Q: The target is a BON domain-containing protein from a Chloroflexota bacterium.

Target sequence: MNEPIYNLQHQIQAAFMEDRDMKDYGIEVLDSNGIVTLRGTVPTQAIGDRAEAIVREMDGVTSVINELDVV

Starting binder: SEEARREKRARLRALYERLDAAFTRKDARQRELRAELKRASGAGARRIIAELQRLHKDFMDYYDEIMDQIRAVRRLQ

Here is the predicted structure of the unmutated complex.
Amino acid sequence: MNEPIYNLQHQIQAAFMEDRDMKDYGIEVLDSNGIVTLRGTVPTQAIGDRAEAIVREMDGVTSVINELDVV
Amino acid sequence: SEEARREKRARLRALYERLDAAFTRKDARQRELRAELKRASGAGARRIIAELQRLHKDFMDYYDEIMDQIRAVRRLQ
């Protein structure tokens, strides 16, 4: 078993932390068996779209519920 | 050697376990603060927002510290 971060929720948060455009926003991530909900605020629609795109590409994600608010 | 490789894997596992625990603690506190924020207004809400920002910054600093250690261990031969 060579998975360094076991929890999908935390894997997603780590992906945000490693992305220069995403790390500052403290996006809340909730996973229920591959159905991932994103909550919080972001400064632009582009940032919200980027967050969703990152998550959709990750192993184990079946769908994304994007609840991010642009402020 | 096999012993050296086993030690390296153990060190990496321990670092990732520390990071996972930090994620868990941060998630729990964030959830608590967001629930409080739903019930707050005015100065109370502003103080909770500031604490959420501090929580995220402190976590970012810790994450970066642990990831630096992980990268250093991975470079060992």
């Amino acid at each position: 078993m060579n998975e360094p971060i076991y929890n999908l929720q935390h894997q997603i948060q780590a992906a945000f932390m490693e992305d220069r455009d995403m790390k500052d926003y403290g996006i809340e991530v909730l996973d229920s068996n591959g159905i991932v909900t994103l909550r919080g605020t972001v400064p632009t629609q582009a940032i919200g779209d980027r967050a969703e795109a990152i998550v959709r590409e990750m192993d184990g994600v079946t769908s994304v519920i994007n609840e991010l608010d642009v402020v | 050697s096999e012993e050296a490789r086993r030690e390296k894997r153990a060190r990496l596992r321990a670092l990732y376990e520390r990071l996972d625990a930090a994620f868990t603690r941060k998630d729990a506190r964030q959830r608590e603060l967001r629930a409080e924020l739903k019930r707050a207004s005015g100065a109370g809400a502003r103080r909770i927002i500031a604490e959420l920002q501090r929580l995220h910054k402190d976590f970012m600093d810790y994450y970066d510290e642990i990831m630096d250690q992980i990268r250093a261990v991975r470079r060992l031969q």

A: Every structure and binding effect here is predicted, not measured.

Q: Would Y16E+M60F be worth keeping?

A: No, predicted binding declines sharply, with no reliable pose. The binder's Tyr16 rests against target Pro4 and Ile5, and its Met60 against target Met17 and Lys23. Charge at the first spot or bulk at the second could be responsible.

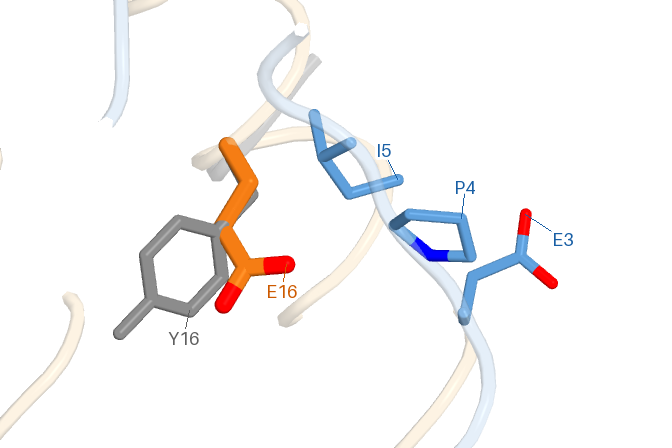
Y16E near target Glu3, Pro4 and Ile5, with the old side chain gray, the new one orange and target residues blue. Throughout, dashed lines are the polar contacts of just the one model drawn; the text follows the consensus of the predictions, so the two can differ.

Q: Is R34Y+M60Q likely to strengthen binding?

A: No, it's probably neutral, so the starting design remains the incumbent. Tyr34 still touches target Glu28 but gives up arginine's salt bridge there and its hydrogen bond to target Gly26's backbone. Gln60 adds hydrogen bonds to target Asp24 and Lys23's backbone, perhaps compensating.

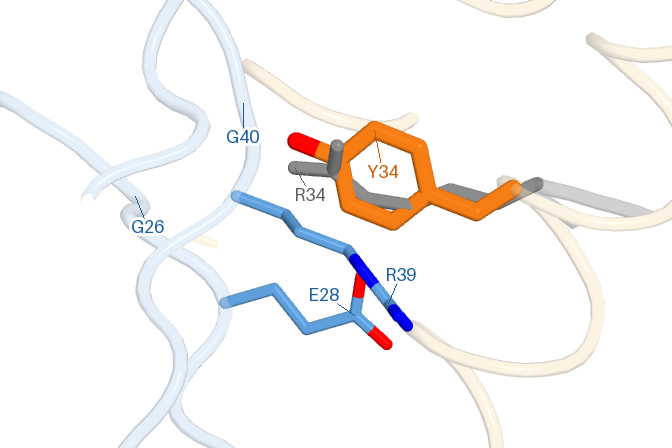
R34Y beside target Gly26, Glu28, Arg39 and Gly40.

Q: Does K26Q+Y63H gain or lose affinity?

A: It loses much of its predicted affinity and cannot be placed confidently. The binder's Lys26 hydrogen-bonds to target Gln13, while its Tyr63 covers target Ala14, Met17 and Glu18, hydrogen-bonding to the last. Histidine may be too short for that job.

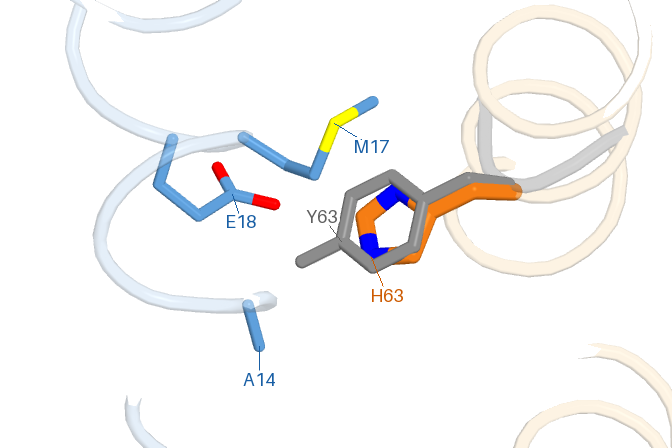
Y63H overlaid on the earlier pose, near target Ala14, Met17 and Glu18.

Q: What does Y16F+Y63G do to binding?

A: It greatly weakens modelled binding, leaving the pose uncertain. Phe16 retains a ring, whereas Gly63 removes the whole side chain covering target Ala14, Met17 and Glu18, making it the likelier cause.

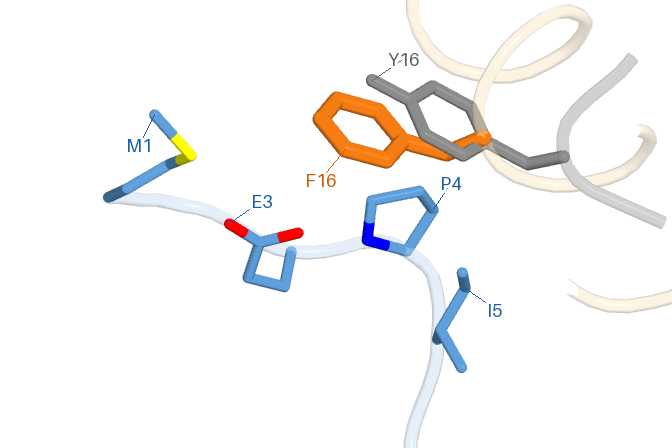
Y16F beside target Met1, Glu3, Pro4 and Ile5.

Q: Is K26N+R34Y worse at binding than the incumbent?

A: No, it's predicted to be better and becomes the incumbent. Asn26 only grazes target Gln13, and Tyr34 again leans on target Glu28 without a salt bridge. Several hydrogen bonds disappear, but the binder's Phe23 gains contact with target Met17, and its His56 with target Tyr25. Better packing may outweigh the polar losses.

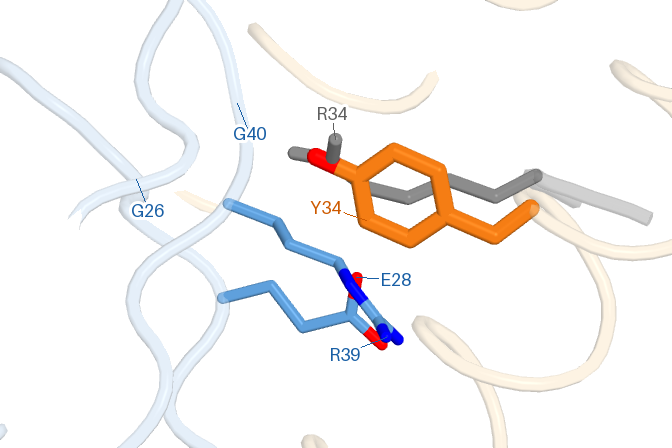
R34Y near target Gly26, Glu28, Arg39 and Gly40.

Q: What outcome is expected for Y34W+Y63F?

A: Binding is likely much impaired. Trp34 reaches target Gly40 as well as Glu28, but the binder's Leu19 loses target Ile5. Phe63 keeps tyrosine's packing yet cannot hydrogen-bond to target Glu18, suggesting that the hydroxyl matters.

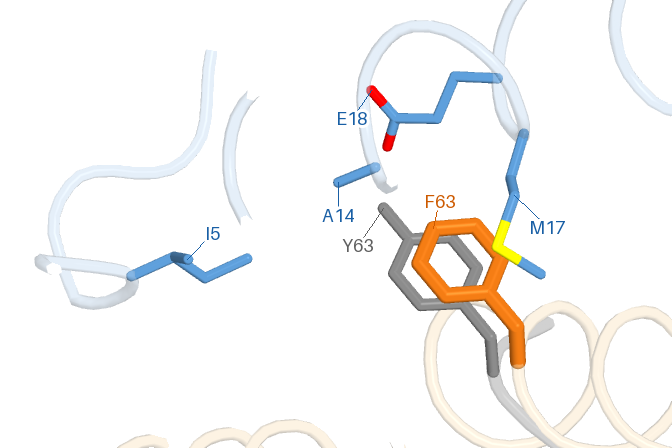
Y63F among target Ile5, Ala14, Met17 and Glu18.

Q: Would F23I+Y34W be worth adopting?

A: No, computed binding falls steeply, and no trustworthy complex emerges. The binder's Phe23 spans target Ile5, His10, Gln13, Ala14 and Met17, a surface isoleucine may be too small to cover. Trp34, replacing tyrosine beside target Glu28, is also suspect.

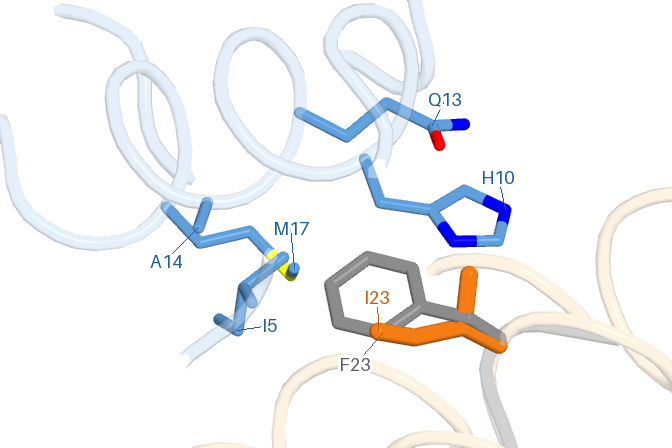
F23I overlaid on the earlier pose, near target Ile5, His10, Gln13, Ala14 and Met17.

Q: Is D20S+M60V likely to strengthen binding?

A: Yes, likely, and both substitutions carry forward. The binder's Asp20 only brushes target Tyr6 and His10, and Ser20 makes no lasting contact. Val60 keeps target Met17 but lets go of Lys23. These contacts don't explain the gain.

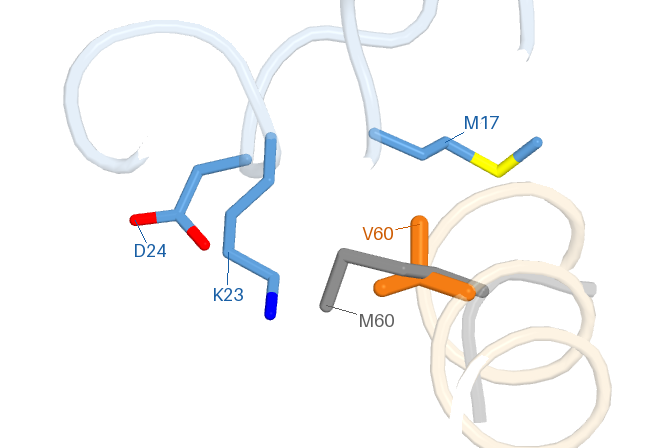
M60V beside target Met17, Lys23 and Asp24.

Q: Does F23I+Q30V gain or lose affinity?

A: It loses heavily in the prediction, with no dependable pose. The binder's Gln30 only skims target Gln13, Gly26, Ile27 and Glu28, so removing the broadly packed Phe23 ring seems the larger cost.

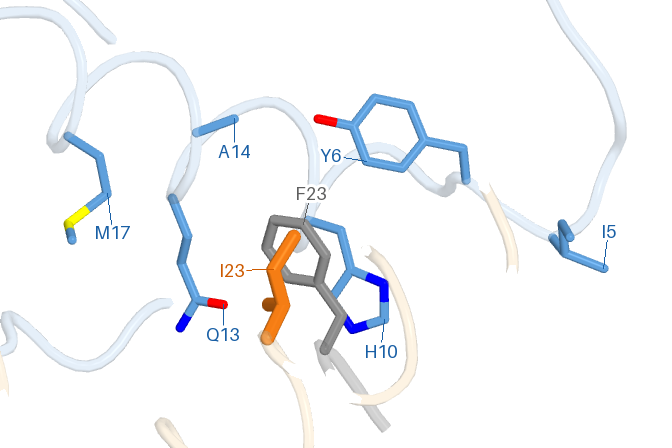
F23I among target Ile5, Tyr6, His10, Gln13, Ala14 and Met17.

Q: What does S20V+F59A do to binding?

A: It severely weakens predicted binding, and the placement becomes unreliable. The binder's Ser20 has no steady partner, but its Phe59 presses against target Met17. Alanine probably leaves a gap there.

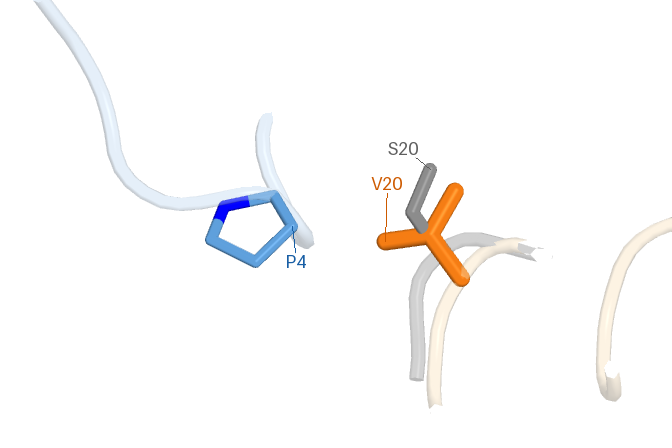
S20V overlaid on the earlier pose, near target Pro4.

Q: Is Y34M+Y63W worse than the incumbent?

A: Yes, it's predicted to be worse. Met34 still meets target Glu28, and Trp63 still covers target Ala14, Met17 and Glu18. As with phenylalanine, however, the hydrogen bond to Glu18 is gone, a plausible reason.

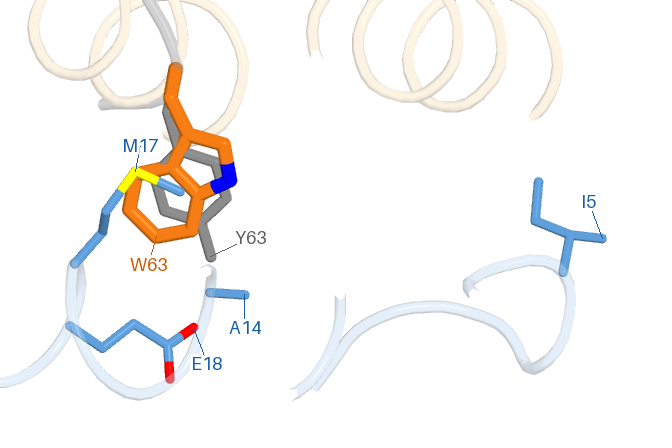
Y63W among target Ile5, Ala14, Met17 and Glu18.

Q: What is the expected outcome of D27S+R74H?

A: Binding is likely impaired. The binder's Asp27 hydrogen-bonds to target Gln9 and His10, whereas Ser27 bonds to Gln9 and Gln13, abandoning His10. The binder's Phe23 also loses target Met17, and its Tyr63 loses target Ala14. Neither residue at position 74 steadily touches the target, so suspicion falls on Ser27.

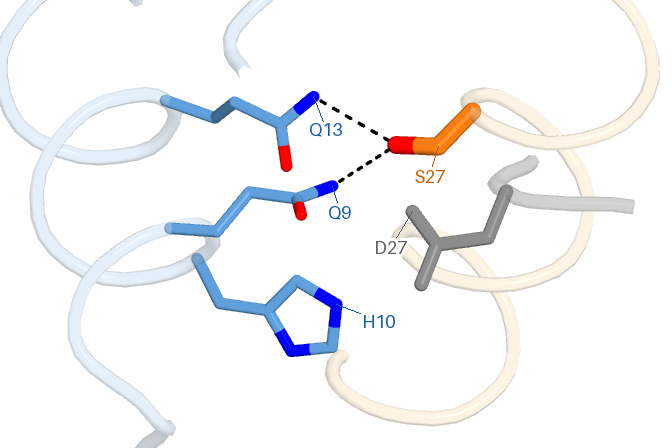
D27S beside target Gln9, His10 and Gln13.

Q: Would F23Y+Y34L be worth keeping?

A: No, modelled binding drops drastically, with no convincing pose. Tyr23 may force a hydroxyl into the largely nonpolar patch around target Ile5, Ala14 and Met17, while Leu34 removes the ring beside target Glu28.

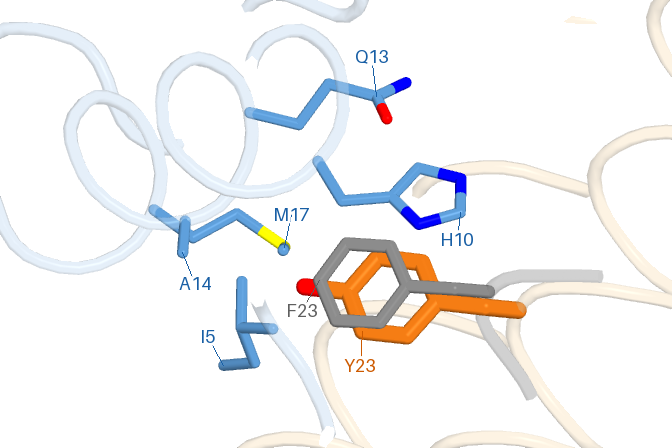
F23Y overlaid on the earlier pose, near target Ile5, His10, Gln13, Ala14 and Met17.

Q: Is F23I+N26L likely to strengthen binding?

A: No, it probably weakens it greatly, and the pose is unresolved. The binder's Asn26 hardly reaches target Gln13. Ile23 has now fared badly alongside different substitutions, pointing to the missing ring.

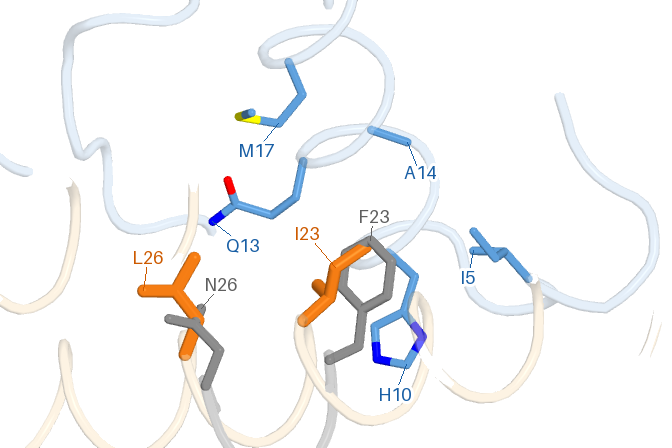
F23I+N26L near target Ile5, His10, Gln13, Ala14 and Met17.

Q: Does F23V+R71K gain or lose affinity?

A: It suffers a large predicted loss and finds no credible placement. Valine offers even less surface than isoleucine at binder position 23. The binder's Arg71 forms a salt bridge with target Glu18, which the shorter lysine may not preserve.

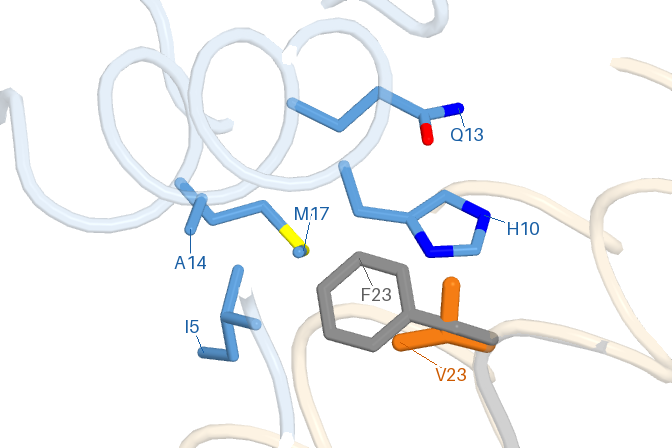
F23V overlaid on the earlier pose, near target Ile5, His10, Gln13, Ala14 and Met17.

Q: What does S20N+V60S do to binding?

A: It strengthens predicted binding, and this variant becomes the incumbent. Asn20 hydrogen-bonds to target Pro4's backbone, where serine had no steady contact. Ser60 keeps valine's contact with target Met17 and adds a hydrogen bond to target Lys23. The binder's His56 also gains contact with Met17. Either new bond could contribute.

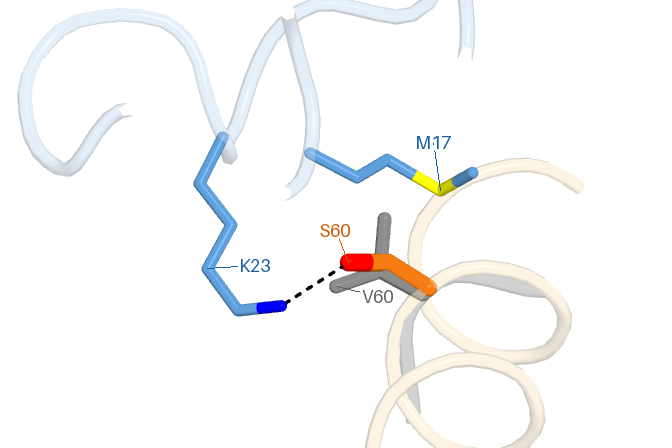
V60S beside target Met17 and Lys23.

Q: Is L19W+F23Y worse than the incumbent?

A: Yes, far worse by prediction, with no well-defined pose. The binder's Leu19 and Phe23 both lie against target Ile5. Tryptophan's bulk, tyrosine's hydroxyl or both may disrupt that fit.

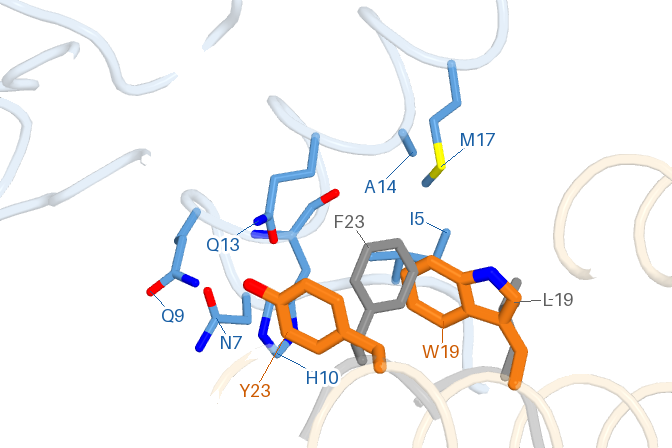
L19W+F23Y overlaid on the earlier pose, near target Ile5, Asn7, Gln9, His10, Gln13, Ala14 and Met17.

Q: Which design is best overall?

A: The one carrying D20N+K26N+R34Y+M60S. It is predicted to bind far better than the starting design, with a confidently modelled interface.

Final binder: SEEARREKRARLRALYERLNAAFTRNDARQRELYAELKRASGAGARRIIAELQRLHKDFSDYYDEIMDQIRAVRRLQ

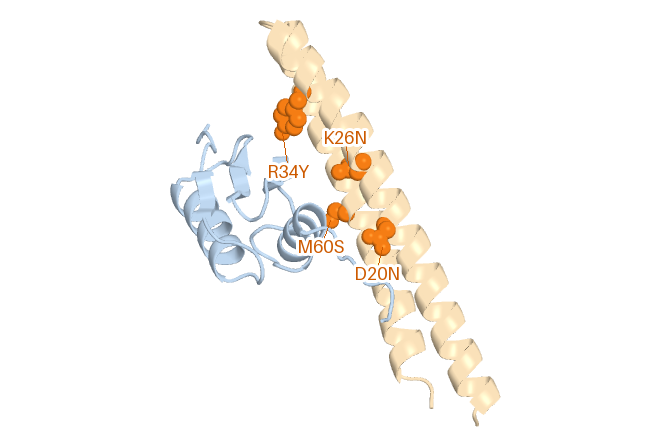
The final complex, with the target pale blue, the binder pale orange and side chains that differ from the start as orange spheres.

Q: What does this target want from a binder?

A: The predictions favor an aromatic center. Binder Phe23 covers target Ile5, His10, Gln13, Ala14 and Met17, while binder His56, Phe59 and Tyr63 gather around Met17, with Tyr63 also hydrogen-bonding to target Glu18. At the edges, binder Tyr16 and Leu19 meet target Pro4 and Ile5, and binder Tyr34 meets target Glu28.

Around that center, they favor well-placed polar side chains: binder Asn20 for target Pro4's backbone, Asp27 for target Gln9 and His10, and Ser60 for target Lys23. Binder Asp64 and Arg71 add salt bridges to target Lys23 and Glu18, respectively.

Substitutions always came in pairs, so individual credit is inferred. Still, the predictions argue against shrinking binder Phe23 or adding a hydroxyl to it, trimming Phe59, shortening Asp27, or replacing Tyr63, even with another aromatic.